A threonine at the end of a helix, just ahead of a proline-rich loop, was the landmark of this site on an ANTAR domain-containing protein from Streptomyces. The starting binder, a 69-residue minibinder with three helices, reached it from all three.

Target sequence: MRSEAEDIAGRPGTVAEPQPAPAVPDREERLRLLQEEIAQLRHAIASRPVIDQARGILMATHCCTSEEAWAILREASQLSNTKLRLVATALVTGTRPDAPPPPPPIRTALRAALAHHLPEA

Starting binder sequence: MKKEEILKSLKNFAKWYKANQLGLPPPELVEEVSEEEGLEALEFLKKQYKKNPWISEVVKKLEEKLKSA

A model of the two together, with the target as the first chain:
């Protein structure tokens, strides 16, 4: 019989080894948790720049300021009923050398937002 | 659109393209661009975007505006 720390009723799928007394996971568990955290952080970092990239494209292709590019993306998101990040992703993806154009709702919304904010651009 | 703004737009677009191809973050935009730098960027972008009709049209419009500036 194991220590009182294991007195917690056996659970389905649980073998006899789990103990409640240690609050600290063993070394293998800690390594796994750290690896998961690193993966989550890498995903967040990889995801962050797409809106910045989309703003850069608009600034470069339409001679506008960073604030104007932000406003254009925000309005395109509103007009297409599409999350800002997804609009930015479609713009960045569509700017690749061999990519197809963005989906029509997003492309139409971008055109309208550009015309509204940059009327002779 | 002023000639200076068109040249700046072309150069900054080419800078963005090169950084993106290397997986780098968006570069800081340049504020002054010589005519030679802008024309070099124009030809670079025309070459890179030959198979992208949407961006090819954007680049062509910038070229047309540059010639009329």
């Amino acid at each position: 019989m194991r220590s009182e720390a294991e007195d917690i009723a056996g659970r389905p799928g649980t073998v006899a080894e789990p103990q409640p007394a240690p609050a600290v996971p063993d070394r293998e568990e800690r390594l796994r948790l750290l690896q998961e955290e690193i993966a989550q952080l890498r995903h967040a970092i990889a995801s962050r720049p797409v809106i910045d990239q989309a703003r850069g494209i608009l600034m470069a292709t339409h001679c506008c300021t960073s604030e104007e590019a932000w406003a254009i993306l925000r309005e395109a998101s509103q007009l297409s009923n599409t999350k800002l990040r997804l609009v930015a992703t479609a713009l960045v993806t569509g700017t690749r050398p061999d990519a197809p154009p963005p989906p029509p709702p997003i492309r139409t919304a971008l055109r309208a937002a550009l015309a509204h904010h940059l009327p002779e651009a | 659109m002023k000639k200076e703004e068109i040249l700046k737009s072309l150069k900054n677009f080419a800078k963005w393209y090169k950084a993106n191809q290397l997986g780098l973050p968006p570069p800081e935009l340049v504020e002054e661009v010589s005519e030679e730098e802008g024309l070099e960027a124009l030809e670079f972008l025309k070459k890179q975007y030959k198979k992208n009709p949407w961006i090819s049209e954007v680049v062509k419009k910038l070229e047309e505006k540059l010639k009329s500036a």

All structures and outcomes were computed rather than measured, with each effect inferred by comparing predicted interfaces.

The landmark was the target's Thr95. From the binder's first helix, Phe13 and Trp16 lay against it and also reached the target's Ala60 and Thr61, and Ile57, respectively. Tyr49, in the second helix, hydrogen-bonded to its backbone, while Ile55 touched it from the third. Nearby, the binder's Trp54 rested among the target's Leu91, Gly94, Pro101 and Pro102. Each step made one or more replacements in the baseline, the best design up to that point, and was compared with it.

Step 1, p.Phe13Leu, left the ranking essentially unchanged. In the first helix, the phenylalanine ring had spanned the target's Ala60, Thr61 and Thr95, whereas leucine reached only Thr61. A smaller hydrophobic side chain was apparently adequate here, but it offered no advantage, and the baseline kept Phe13.

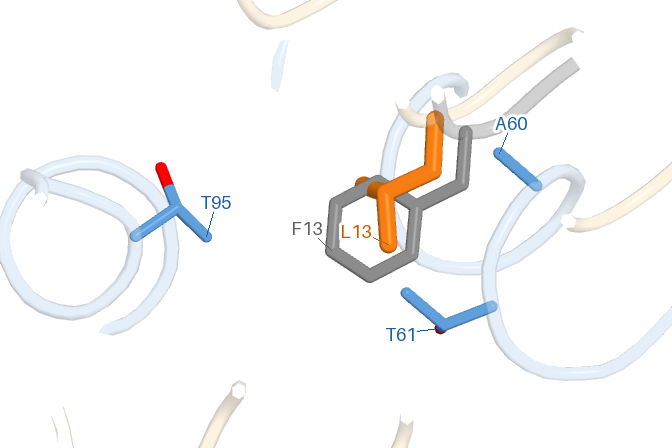
The site of p.Phe13Leu, with the old side chain in gray, the new one in orange and the target's Ala60, Thr61 and Thr95 in blue. These views use one predicted model apiece and draw its polar contacts as dashes; the text counts only contacts that most of the models share.

In step 2, p.Tyr17Ala + p.Asn20Gln + p.Val58Ile improved the modelled interface. In the first helix, Ala17 gave up the tyrosine's contact with the target's Pro97, and Gln20 just reached the target's Val92, where asparagine had held nothing steadily. In the third, Ile58 lost the valine's contact with the target's Thr61. Elsewhere the binder's Gln48 settled against Pro97, while its Pro26 and Asn52 each lost some packing. These shifts did not explain the gain or single out a replacement. All three entered the baseline.

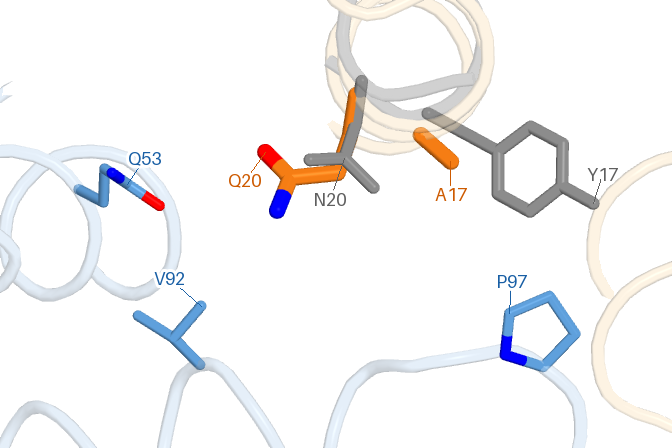
The replacements p.Tyr17Ala and p.Asn20Gln, with the target's Gln53, Val92 and Pro97.

Step 3 tried p.Leu24Arg, and the design ranked neither better nor worse. Position 24 lay in the loop after the first helix, and neither side chain had a lasting contact with the target, which probably explained why a new charge mattered so little. The binder's Gln20 gained a hydrogen bond to the target's Thr95, but the baseline stayed as it was.

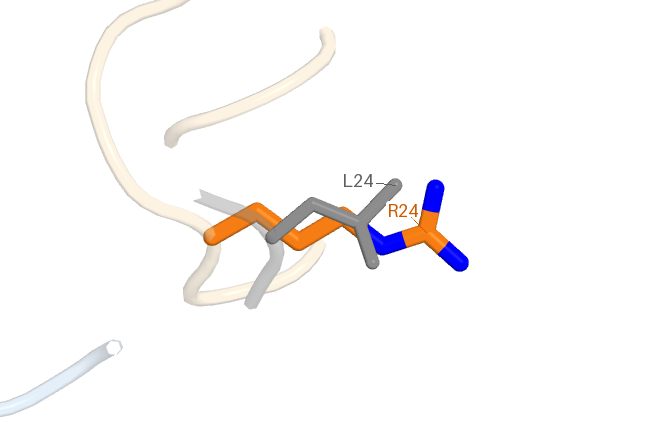
The site of p.Leu24Arg, with no target residue near enough to be drawn.

With p.Trp16Phe in step 4, the design ranked better. The first-helix tryptophan had covered the target's Ile57 and Thr95; phenylalanine kept only Ile57, and the binder's Gln20 hydrogen-bonded to Thr95. That bond had also appeared in step 3 without benefit, so a likelier explanation was that the smaller, wholly nonpolar ring sat more comfortably against Ile57. Phe16 was carried forward.

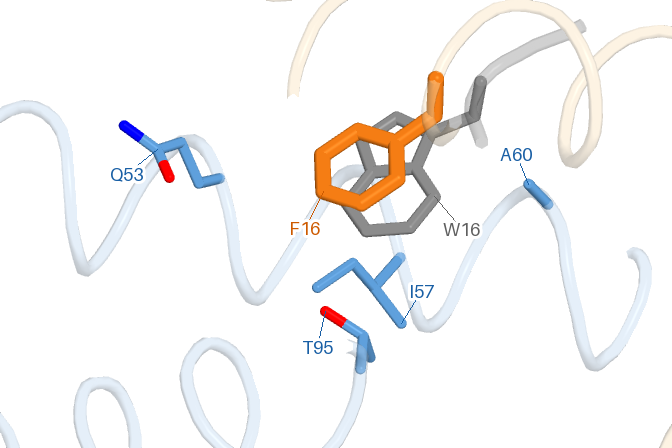
The replacement p.Trp16Phe beside the target's Gln53, Ile57, Ala60 and Thr95.

Step 5 introduced p.Ser9Gln + p.Phe13Glu, and the modelled interface deteriorated sharply. In the baseline's first helix, Ser9 hydrogen-bonded to the backbone of the target's Ala60 and Phe13 leaned on its Thr61. The variant could not be placed reliably, so it had no contacts to interpret. Burying a charge where a ring had been would be costly, but the longer side chain at position 9 might also have interfered. Both were discarded.

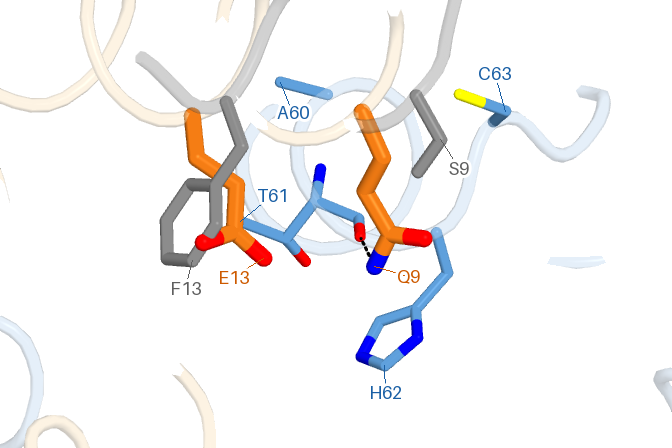
The replacements p.Ser9Gln + p.Phe13Glu, with the target's Ala60, Thr61, His62 and Cys63.

The modelled interface improved in step 6, with p.Glu5Thr + p.Gln20Ile, both in the first helix. Thr5 sat against the target's Cys63, which glutamate had only grazed. Ile20 gave up the glutamine's hydrogen bonds to the target's Thr95 and Val92 backbone for nonpolar contact with its Ile57, and the binder's Phe16 now reached the target's Gly56. Closer hydrophobic packing plausibly outweighed the lost bonds, although this step could not divide the credit. Both joined the baseline.

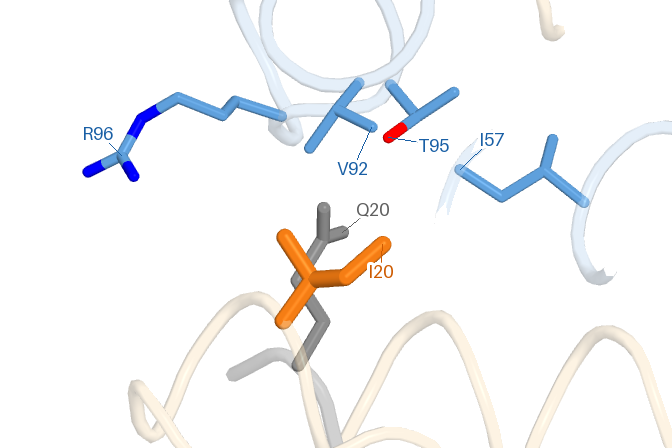
The replacement p.Gln20Ile among the target's Ile57, Val92, Thr95 and Arg96.

After p.Phe13Tyr in step 7, the design ranked far worse. Tyrosine touched the target's Ile57 and Ala60 as well as Thr61, the phenylalanine's existing partner, so wider contact did not mean a better fit. The only chemical difference was a hydroxyl, which may have crowded the site or been buried without a hydrogen-bonding partner. Phe13 stayed.

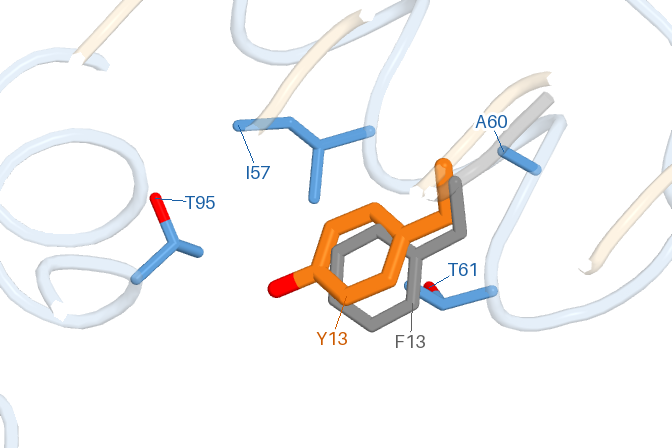
The replacement p.Phe13Tyr, with the target's Ile57, Ala60, Thr61 and Thr95.

Step 8, p.Ser9Lys + p.Phe13Trp, also ranked far worse. By now Ser9 only brushed the target's Met59, Ala60 and Cys63, while Phe13 still met Thr61. With both side chains enlarged, the prediction found no dependable binding arrangement. Too much bulk on this face of the first helix was a reasonable inference, though neither replacement was isolated. The baseline was retained.

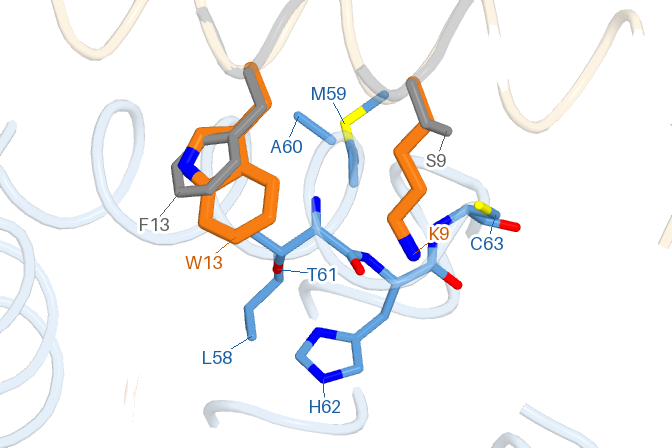
The variant p.Ser9Lys + p.Phe13Trp laid onto the earlier design's pose, with the target's residues Leu58 through Cys63.

Step 9 made the replacement p.Ile55Met, and the modelled interface improved. Both side chains lay against the target's Thr95 from the third helix, so the contacts alone did not account for the difference. Methionine, flexible and unbranched, may have adapted to the threonine's surface more closely than isoleucine could. Met55 became part of the baseline.

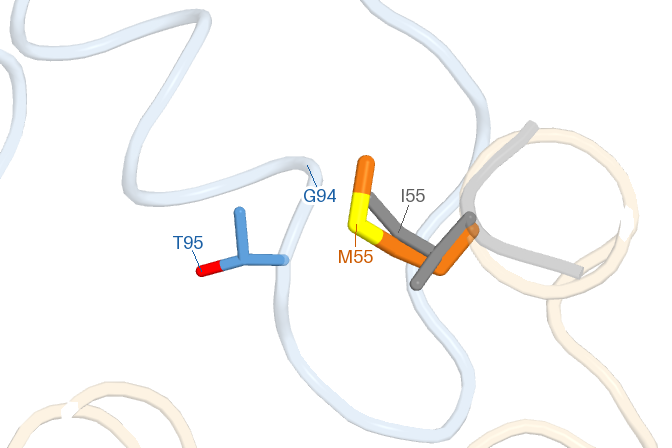
The replacement p.Ile55Met next to the target's Gly94 and Thr95.

In step 10, p.Phe13Ser + p.Ile20Phe ranked worse. Ser13 exchanged the ring's contact with the target's Thr61 for a hydrogen bond to the Ala60 backbone. Phe20 kept the isoleucine's contacts with the target's Ile57 and Val92 but lost Gln53. The binder's Asn12 and Phe16 gained contact with Ala60, and its Lys51 with the target's Asp98. These additions apparently failed to offset lost nonpolar surface at position 13, a poorer fit at position 20, or both. Neither replacement was kept.

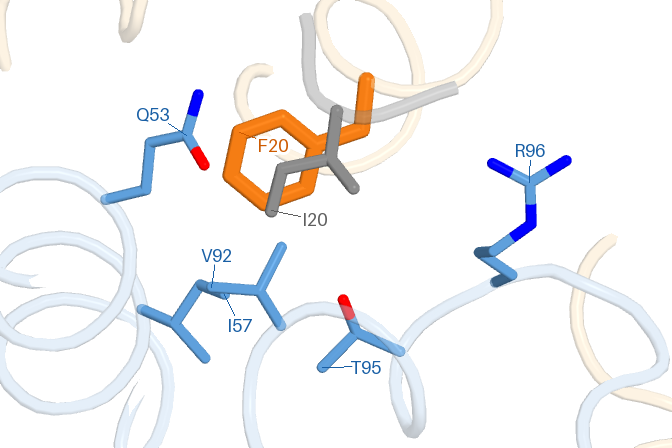
The replacement p.Ile20Phe, with the target's Gln53, Ile57, Val92, Thr95 and Arg96.

Step 11 combined p.Ala17Met + p.Tyr49Trp + p.Met55Leu, and the modelled interface deteriorated greatly. In the baseline, Ala17 skimmed the target's Ile57, Met55 touched its Thr95, and Tyr49 both hydrogen-bonded to the Thr95 backbone and lay across Thr95 and Pro97. The variant had no trustworthy placement. Tryptophan could not offer the tyrosine's hydroxyl, which was one possible cause, but all three helices had changed at once. The set was dropped.

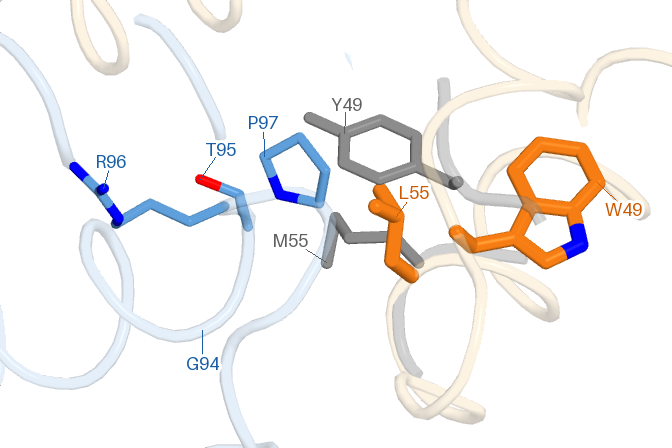
The replacements p.Tyr49Trp and p.Met55Leu, with the target's Gly94, Thr95, Arg96 and Pro97.

With p.Asn12Pro + p.Phe13Leu, step 12 ranked much worse. Pro12 pressed on the target's Ala60, which asparagine had hardly reached, while Leu13 left Thr61 and only grazed Ala60. Further along the first helix, Phe16 lost the target's Gly56, and Ile20 lost its Ile57 and Val92. Leucine had been tolerated in step 1, albeit in an earlier baseline, so suspicion fell on proline, which lacks a backbone amide hydrogen and tends to distort helices. The baseline stood.

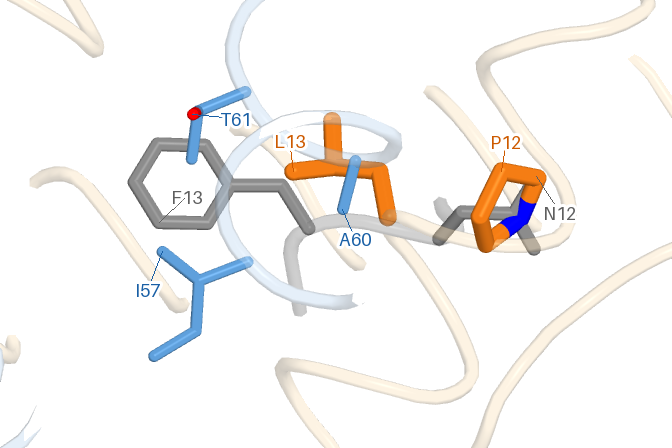
The replacements p.Asn12Pro + p.Phe13Leu beside the target's Ile57, Ala60 and Thr61.

Step 13, p.Ser9Ala + p.Tyr49Gly, brought a large deterioration of the modelled interface. Ala9 remained at the fringe of the target's Ala60 and Cys63, much as serine had, though it lost Met59. Gly49 surrendered all of the tyrosine's contacts with the target's Thr95 and Pro97. The binder's Ile20 gained packing and a backbone hydrogen bond with the target's Arg96, without rescuing the design. Removing the ring, and placing flexible glycine in the second helix, seemed the likelier cause. Both replacements were rejected.

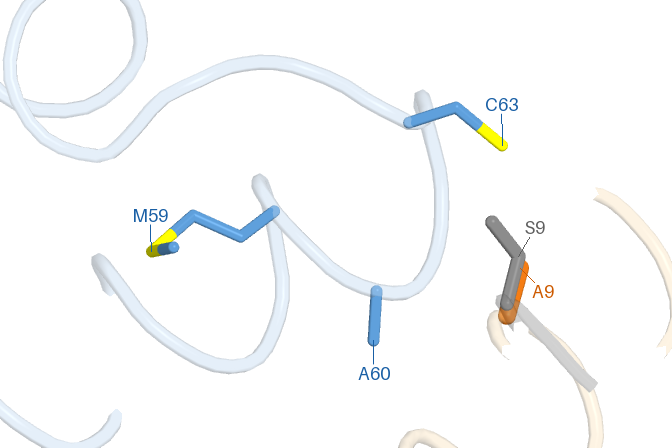
The replacement p.Ser9Ala, with the target's Met59, Ala60 and Cys63.

The design ranked worse in step 14, after p.Asn12Leu + p.Trp54Ile. Leu12 made fuller contact with the target's Ala60 than asparagine had. In the third helix, however, Ile54 retained only the target's Pro101, losing Leu91, Gly94 and Pro102, and the binder's Thr5 came away from the target's Cys63. A broad, flat ring suits proline and glycine surfaces, so its loss probably mattered, although it was not tested alone. The baseline was unchanged.

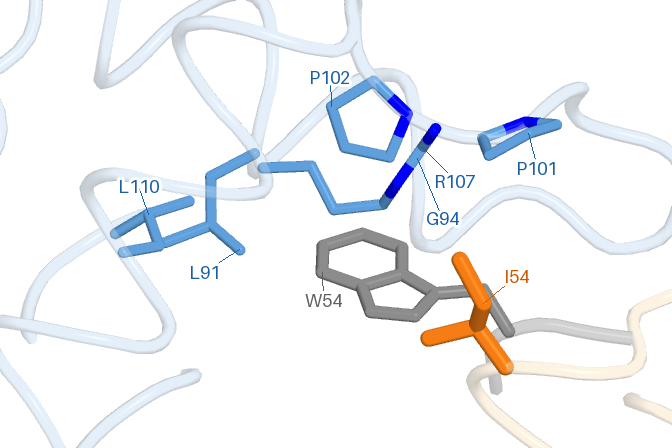
The replacement p.Trp54Ile among the target's Leu91, Gly94, Pro101, Pro102, Arg107 and Leu110.

Step 15 reversed an earlier replacement with p.Ile20Gln, and the modelled interface deteriorated. Isoleucine had nestled among the target's Gln53, Ile57 and Val92; glutamine instead hydrogen-bonded to Thr95 and lay along Thr95 and Arg96. The binder's Phe16 also lost the target's Gly56, and its Gln21 lost Pro97. This isolated what step 6 could not: isoleucine was favored over glutamine, presumably because it covered a nonpolar patch. Ile20 remained.

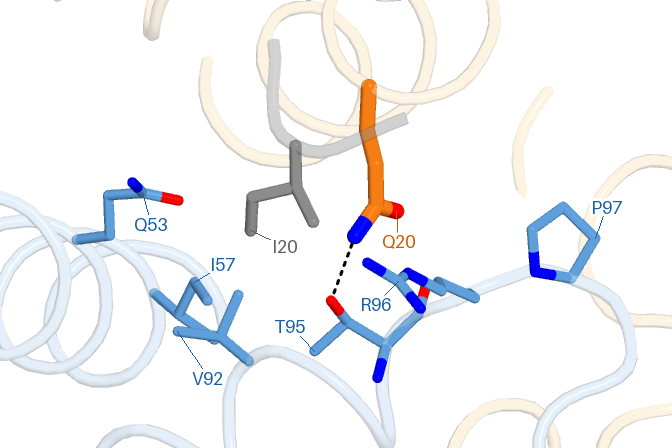
The replacement p.Ile20Gln, with the target's Gln53, Ile57, Val92, Thr95, Arg96 and Pro97.

In step 16, p.Tyr49Glu ranked far worse. The tyrosine's hold on the target's Thr95 and Pro97 gave way to a complex that could not be modelled with confidence. Glutamate has no ring to lay against proline and, when charged, no side-chain hydrogen to donate to a backbone carbonyl. This single replacement supported the suspicion that losing Tyr49 had contributed in steps 11 and 13. The baseline kept the tyrosine.

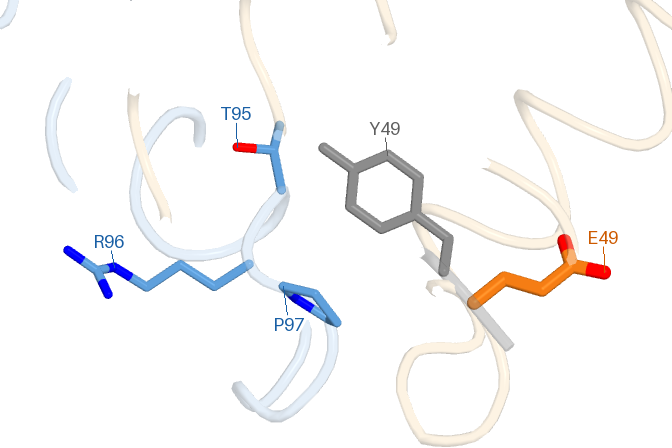
The replacement p.Tyr49Glu facing the target's Thr95, Arg96 and Pro97.

Step 17, p.Leu29Phe + p.Gln48Val + p.Lys50Pro, made no appreciable difference to the ranking. In the first connecting loop, Phe29 added the target's Ala60 to the leucine's contact with Met59. Val48, in the second helix, touched the target's Pro97 as glutamine had, and loop position 50 stayed clear of the target. The binder's Lys51 gained contact with the target's Asp98. These positions seemed tolerant, unless opposing effects cancelled, and the replacements were not adopted.

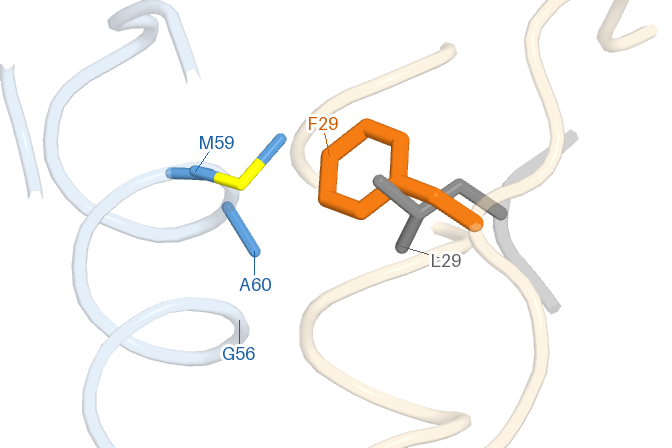
The replacement p.Leu29Phe, with the target's Gly56, Met59 and Ala60.

The best design overall was therefore the baseline from step 9, carrying p.Glu5Thr + p.Trp16Phe + p.Tyr17Ala + p.Asn20Ile + p.Ile55Met + p.Val58Ile. It ranked far better than the starting binder, and its interface was predicted with confidence.

Final binder sequence: MKKETILKSLKNFAKFAKAIQLGLPPPELVEEVSEEEGLEALEFLKKQYKKNPWMSEIVKKLEEKLKSA

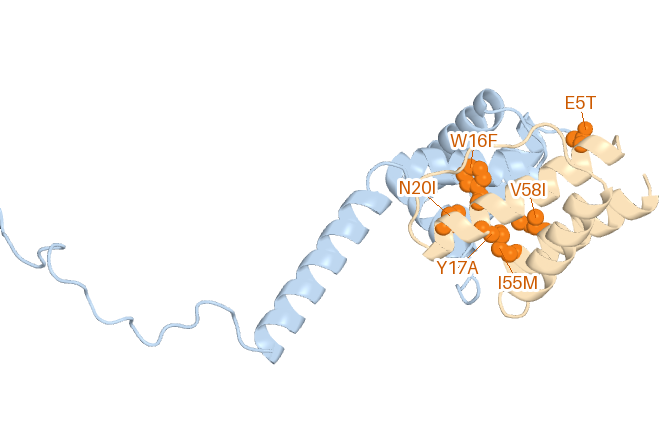
The whole final complex, with the target in pale blue, the binder in pale orange and the side chains that differ from the start as orange spheres.

Taken together, the predictions favored a largely hydrophobic first-helix face, with the binder's Phe13 against the target's Thr61, Phe16 over its Gly56 and Ile57, and Ile20 among its Gln53, Ile57 and Val92. At the target's Thr95 and adjoining proline-rich loop, they favored Tyr49 for its ring and backbone hydrogen bond, flexible Met55 and, less certainly, the broad ring of Trp54. Thr5, Ala17 and Ile58 belonged to improved designs but were never isolated.

The predictions disfavored tyrosine at binder position 13, glutamine in place of Ile20, and glutamate in place of Tyr49. Combined replacements also cautioned against charge or extra bulk at positions 9 and 13, proline within the first helix, and any other loss of Tyr49. Nonpolar side chains of the appropriate size, with the tyrosine's hydrogen bond preserved, generally served the modelled interface better than simply adding contacts.